Side-chain substitutions in a nanobody designed against an Agrococcus protein

The target was a glutamine amidotransferase domain-containing protein from Agrococcus.

Target sequence: MARSVLFIKHIEYETGGHATTLLSHLPTREAVFETAMPPLDEIAGIVITGGQMSAAEVDRYPSLQATAELALQAIDAEVPVLGICLGHQIIGRALGGVHREGVVDAVGILDIELLEPDPWLGDHVGPLGAMRWNSDVVSLPPGARLLASSATVDNDAFRYGSALGMQFHLEADDRVMRLWDSVASPTLSELRDADAVAEWRAHLATDETLLGVVERGFGAFAEACAARL

Starting nanobody, numbered sequentially along the chain: EVQLVESGGGLVQAGGSLRLSCVASGITNSILFRAWYRQPPGNERDWVATILSSNPNYADSVKGRFTVSRDNAKNTLYLQMNSLEPEDTATYYCWDSIHFIWGQGTLVTVSS

Co-folded model of the target and the binder:
Amino acid sequence: MARSVLFIKHIEYETGGHATTLLSHLPTREAVFETAMPPLDEIAGIVITGGQMSAAEVDRYPSLQATAELALQAIDAEVPVLGICLGHQIIGRALGGVHREGVVDAVGILDIELLEPDPWLGDHVGPLGAMRWNSDVVSLPPGARLLASSATVDNDAFRYGSALGMQFHLEADDRVMRLWDSVASPTLSELRDADAVAEWRAHLATDETLLGVVERGFGAFAEACAARL
Amino acid sequence: EVQLVESGGGLVQAGGSLRLSCVASGITNSILFRAWYRQPPGNERDWVATILSSNPNYADSVKGRFTVSRDNAKNTLYLQMNSLEPEDTATYYCWDSIHFIWGQGTLVTVSS
Repeated sequence: MARSVLFIKHIEYETGGHATTLLSHLPTREAVFETAMPPLDEIAGIVITGGQMSAAEVDRYPSLQATAELALQAIDAEVPVLGICLGHQIIGRALGGVHREGVVDAVGILDIELLEPDPWLGDHVGPLGAMRWNSDVVSLPPGARLLASSATVDNDAFRYGSALGMQFHLEADDRVMRLWDSVASPTLSELRDADAVAEWRAHLATDETLLGVVERGFGAFAEACAARL
Repeated sequence: EVQLVESGGGLVQAGGSLRLSCVASGITNSILFRAWYRQPPGNERDWVATILSSNPNYADSVKGRFTVSRDNAKNTLYLQMNSLEPEDTATYYCWDSIHFIWGQGTLVTVSS
């Protein structure tokens, strides 16, 4: 039975941005608000993207619980797992991190500090201007390695076995940004009182460090998934 | 409804050993990410050890002295504590990641 990379989504219209593009040479499938997940034997890797709910709203969104359970099983089996924004919080909370709602106002291109190299973040250590859109955070899970932090958020990225969580939107490409600005309420542009799409487009087009992190990170993740095919 | 019940705490002399148990009831059939935490008197709750299936991870302060294990047939998580030190004195709690549930705790007191 052929394996695929599973994209887990908590918004019907959500796209994977750079992750979808850089994994397009591999078989992929989606789970959208699903509680009945594919068996792990059919999964080469997992990408958990963002959403509008709190990671703690498991009673209202049973898919959050199903997602956490599958992620823990995948980590146990050394299956690659990448959590972005909400996905970072789902994984972090499941591993014993403390989830806190509404404690930051992280909107737009903000500096994060990459603290050490990681296969899926590359070799860059130091500042990175990354797309942020979160008010909730999750603390570093016990036993995890801290990979990134910022002035307002201690845990911007972590490694736990085969899982990497990142609070920032490394996947955000121009299409994702335009989509968010068309469907969110309030939109990112409204929250920033500026054209957030144009700002990101300019930043992404010219920041060679960010482009390198995007390409090497999702490329390395894709290689890890490919090894399980 | 899922419940966690810890047992095995008590008073022990420094250098001694104790084995803690945490019995889970309610849900028994999935891989559970379970952990031991401890709360020293007057302090915050600290992580001790985690087990994901058969893969354990430990806080630096207990590595080599403590061993976490589980018995799926009995739905029980264990913490074997050897070479106990007075600094290990705490209430020990079992935690289940899926249900976000804590046990009521079991007190371990290590005297010199």

The structures and the effects of all substitutions were inferred from computational predictions, not measured.

In the first step, I31P+N55K, the predicted affinity improved. Binder position 31, in CDR1, made no stable contact with the target before or after. In CDR2, N55 had made none either, but K55 formed a salt bridge with target E78 and a hydrogen bond to the backbone of target D76. A positive charge plausibly suited this acidic patch, although neither substitution was tested alone. The variant became the parent, the best design so far and the basis for the next step.

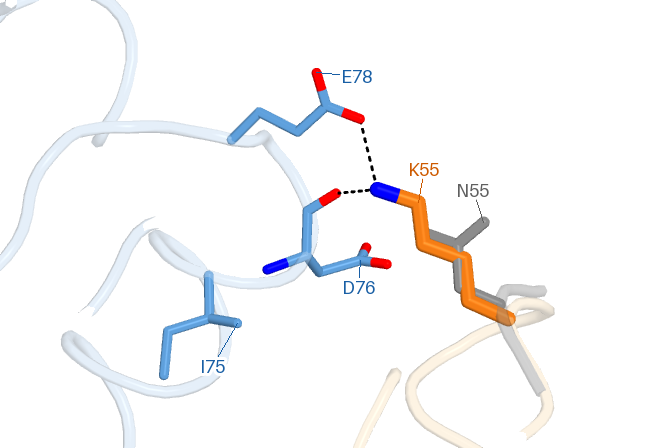
N55K beside target I75, D76 and E78, with the old side chain in gray, the new one in orange and target residues in blue. In every panel, a dashed line is a polar contact in that particular model; the text goes by what most predictions agree on, which may be fewer bonds.

With F33L in CDR1, the modelled hold on the target tightened greatly. The phenylalanine had lain against target L72, L95 and Y160, and the leucine kept only the contacts with L72 and L95. Binder K55 also lost its salt bridge, and binder S97 its packing against target A94. These losses did not explain the gain, though leucine may have fitted the hydrophobic surface more comfortably than a rigid ring. F33L was carried forward.

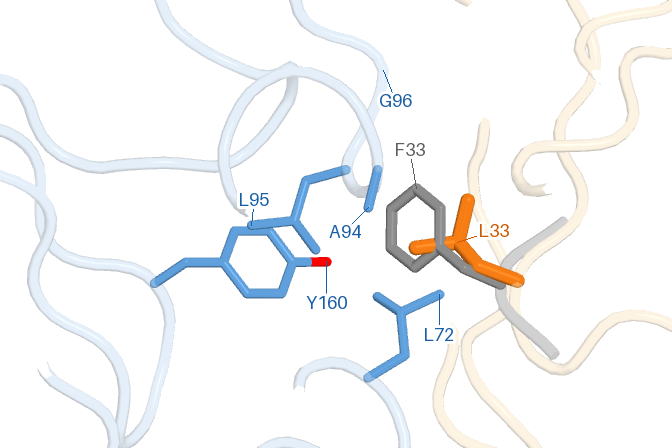
F33L with target L72, A94, L95, G96 and Y160.

The CDR3 substitution F100D was predicted to bind more tightly than the parent. Packing of the ring against target R93 gave way to a salt bridge, suggesting that an opposite charge was the better partner for this arginine. Elsewhere, binder L32 gained contact with target E69, binder S53 formed a hydrogen bond to target D76, and binder K55 regained its bridge to target E78. This variant became the parent.

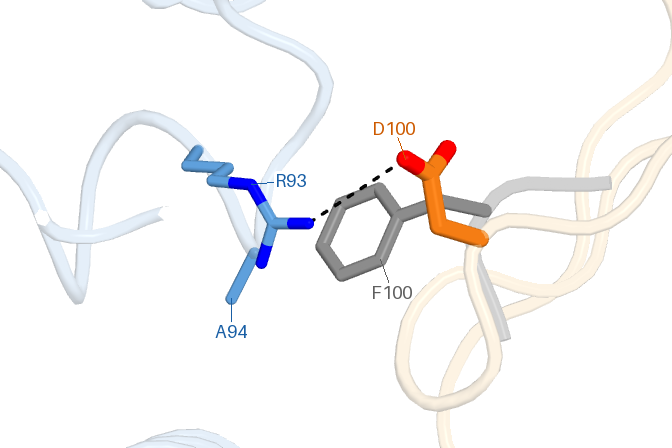
F100D beside target R93 and A94.

Variant W95I had a far lower predicted affinity than the parent and was discarded. The CDR3 tryptophan had rested on target G96, and without it the binder could not be placed reliably. Glycine leaves the backbone exposed, and a broad, flat ring probably covered it in a way that isoleucine could not.

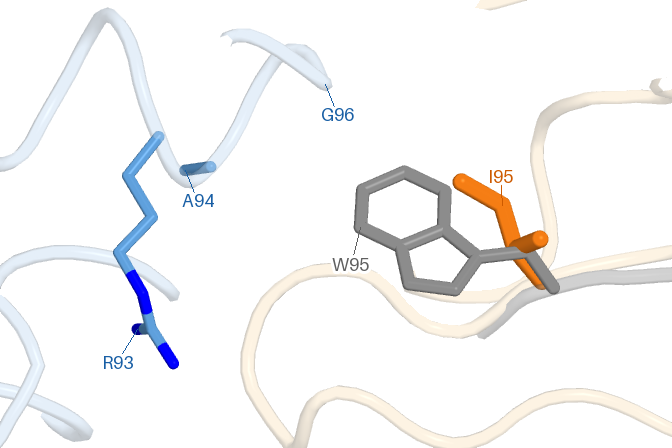
W95I with target R93, A94 and G96.

For S53N in CDR2, the computed affinity held about steady. Asparagine, like serine, lay against target D76 and formed a hydrogen bond to it, so the longer polar side chain apparently added little. The parent was retained.

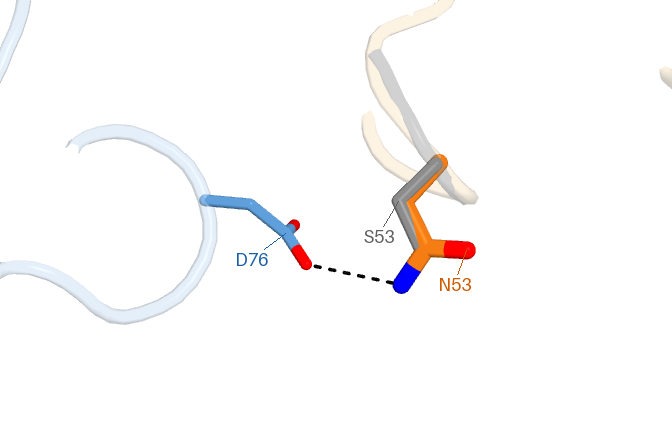
S53N beside target D76.

With L33P+L52M+I98K, the predicted hold loosened sharply, and the variant was set aside. In the parent, binder L33 had touched target L72 and L95, binder L52 had touched target L72, I75 and D76, and binder I98 had lain along target Q65, A68, E69 and L72. The step thus altered all three CDRs where they converged on target L72. Proline may have distorted CDR1, and lysine may have brought charge onto a nonpolar surface, but the variant gave no dependable complex and no single substitution could be blamed.

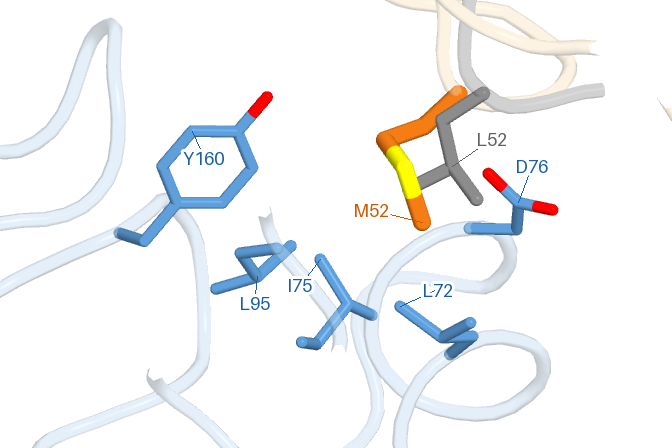
L52M with target L72, I75, D76, L95 and Y160.

L33A was predicted to bind more loosely than the parent and was not kept. Alanine still met target L72 but no longer reached target L95, probably leaving hydrophobic surface uncovered. Contacts with target D76 also shifted: binder S54 and the backbone of binder S53 gained hydrogen bonds to it, while the S53 side chain lost its bond and binder K55 lost a hydrogen bond and a salt bridge there.

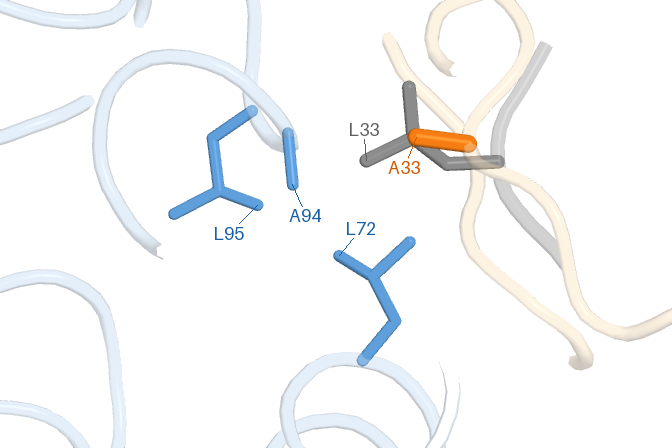
L33A with target L72, A94 and L95.

Variant L33R+L52F+I98V had a much lower computed affinity, and the parent stood. The original side chains had all packed around target L72, whereas the variant had no trustworthy binding position from which to read contacts. A buried arginine, a bulkier ring or a shorter valine could each have disturbed that cluster, but their effects were not separated.

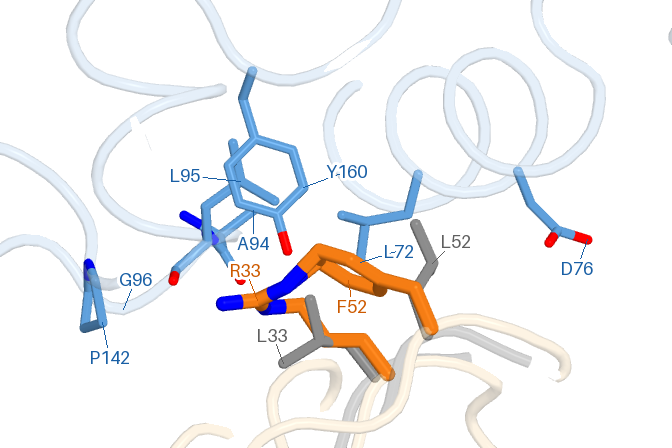
L52F and L33R, superimposed on the parent's pose, with target L72, D76, A94, L95, G96, P142 and Y160.

For L32F in CDR1, the predicted affinity declined steeply. Leucine had spanned E69, L72 and Q73 on a target helix, whereas phenylalanine touched only E69. The flat ring seemed to match this surface less well than the branched side chain, and leucine was retained.

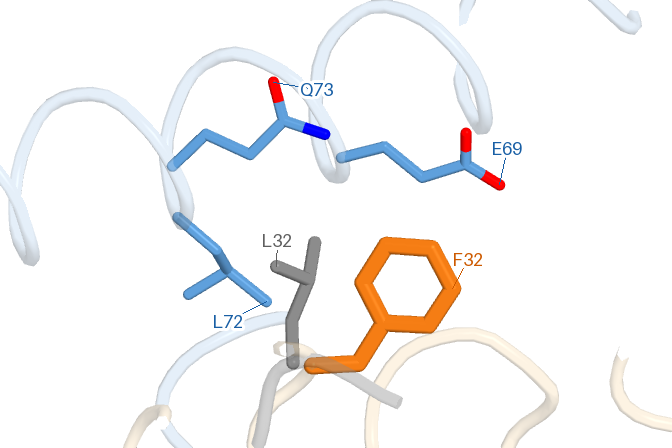
L32F against target E69, L72 and Q73.

With L32Y, the modelled hold loosened, though less severely than with phenylalanine. Tyrosine preserved the contacts with target E69, L72 and Q73 and added a hydrogen bond to Q73, so the contacts alone did not account for the decline. That bond may have partly offset the cost of fitting a ring here. The parent was unchanged.

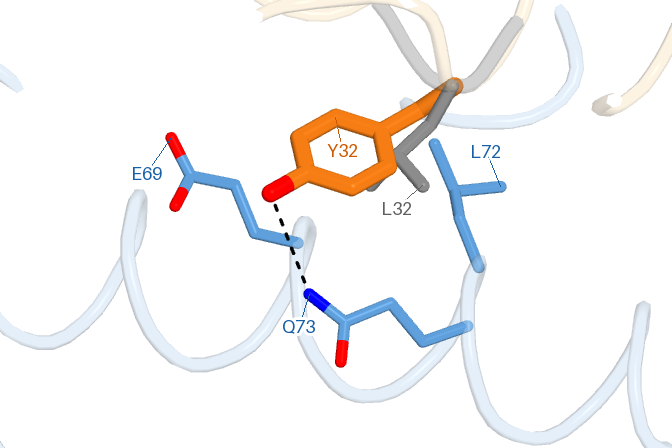
L32Y against target E69, L72 and Q73.

L33V was predicted to bind far more loosely than the parent and was dropped. Like alanine, valine touched target L72 but missed target L95. Binder K55 lost its bonds to target D76 and binder D100 its bridge to target R93, while the backbone of binder S53 gained a hydrogen bond to target D76. Since valine fared worse than the smaller alanine, reach was unlikely to be the only cause, and branching next to the backbone may also have interfered.

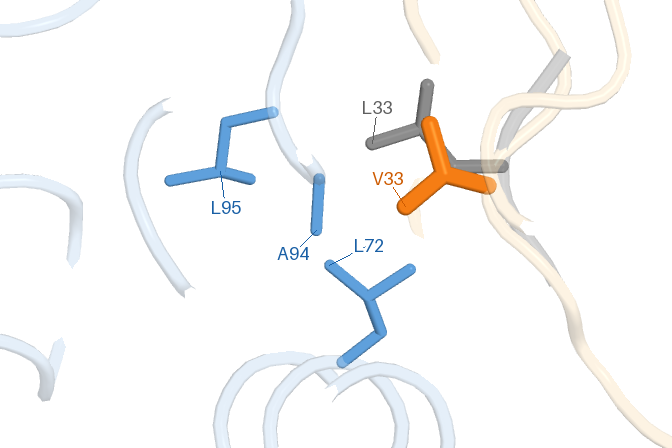
L33V with target L72, A94 and L95.

The CDR2 variant T50L+L52M had a far lower modelled affinity and was not adopted. Binder T50 had only grazed target Y160, and L50 settled against target P142. Binder M52 kept the leucine's contacts with target I75 and D76 but lost target L72. Binder L32, S53 and K55 also lost interactions with target E69, D76 and E78, respectively. Added bulk at 50 or a poorer fit at 52 may have shifted the binder, but the step could not distinguish them.

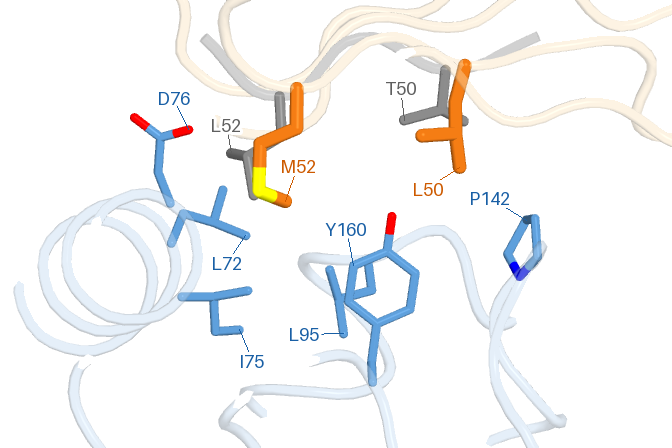
L52M and T50L with target L72, I75, D76, L95, P142 and Y160.

For S53G+I98L+H99G, the predicted affinity improved. Binder L98 kept the isoleucine's packing against target A68, E69 and L72, and met target Q65 through a hydrogen bond from its own backbone instead of by packing. Binder G99 brushed target Q65, where histidine had made no lasting contact. Binder G53 gave up the serine's hydrogen bond and only skimmed target D76, to which binder K55 also lost its bonds, while binder N57 gained a hydrogen bond to the backbone of target G143. The glycines may have let the loops settle differently, but no substitution could be credited alone. All three passed into the new parent.

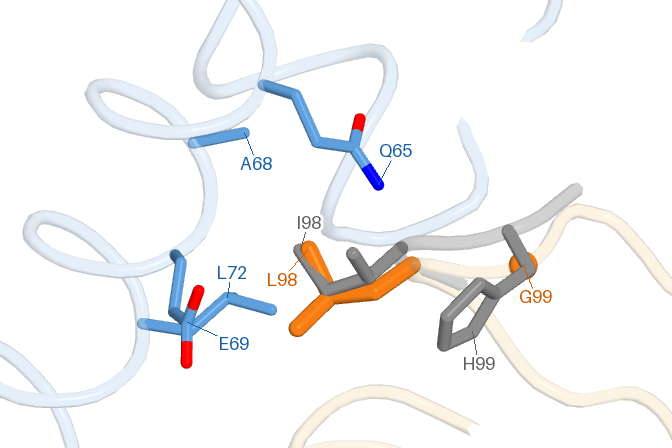
I98L and H99G with target Q65, A68, E69 and L72.

With S54A in CDR2, the computed hold was essentially unchanged. Both side chains made only glancing contact with target D76, suggesting that the hydroxyl mattered little. Binder K55 recovered its hydrogen bond to the backbone of target D76 without evident benefit, and the parent was kept.

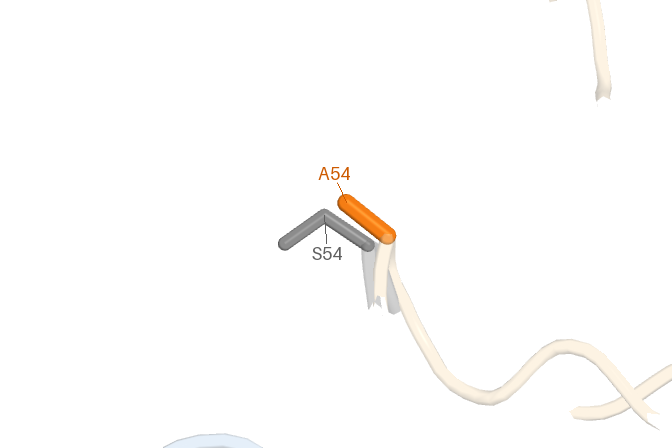
S54A, with no target residue near enough to be drawn.

L98Y in CDR3 was predicted to bind much more loosely than the parent and was rejected. Tyrosine lay against target Q65 and E69, but lost the packing with target A68 and L72 and the backbone hydrogen bond to Q65. Binder L32 also left target E69, and binder S97 lost its hydrogen bond to the backbone of target A94. The ring was probably too large to sit where leucine had.

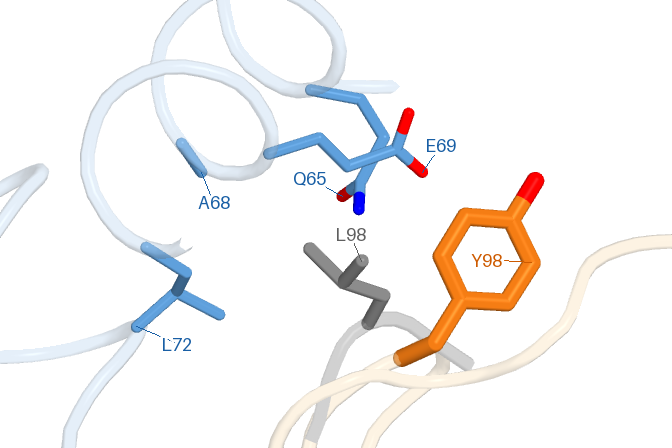
L98Y with target Q65, A68, E69 and L72.

The best design overall therefore carried I31P+F33L+S53G+N55K+I98L+H99G+F100D. It was predicted to bind far better than the starting nanobody, and its interface was modelled with confidence.

Final sequence: EVQLVESGGGLVQAGGSLRLSCVASGITNSPLLRAWYRQPPGNERDWVATILGSKPNYADSVKGRFTVSRDNAKNTLYLQMNSLEPEDTATYYCWDSLGDIWGQGTLVTVSS

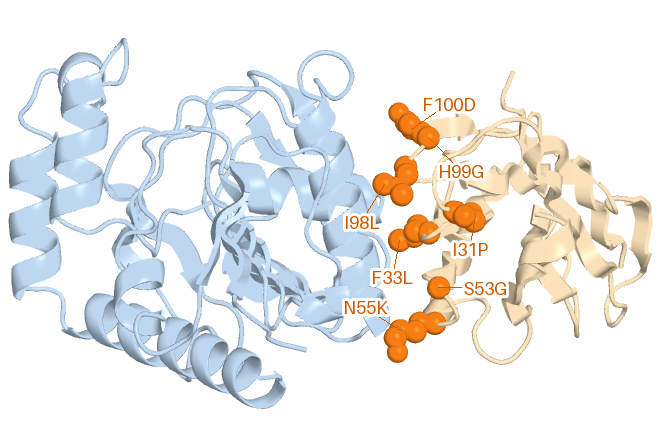
The whole final complex, with the target in pale blue, the binder in pale orange and side chains that differ from the start as orange spheres.

Taken together, the predictions favored a binder that surrounded target L72 with leucines at positions 32, 33, 52 and 98, extending onto target A68, E69, Q73, I75 and L95. The evidence was most direct at 32 and 33, whereas 52 was changed only alongside other positions. Beside this core they favored the broad ring of binder W95 over target G96. Binder framework residue W47 lay against target P142 and G143, and binder N57 and S97 bonded to the target backbone, although these three were never varied.

At the rim, the favored designs carried complementary charges: lysine at binder position 55 near target E78, and aspartate at 100 near target R93, although the latter salt bridge was not among the final design's contacts. Binder positions 53 and 54 tolerated the small residues tried. The predictions argued against aromatic rings at 32, 33 and 98, shorter side chains at 33 and isoleucine at 95, and, less certainly because they came in combined steps, against added bulk at 50 and proline or positive charge within the leucine core.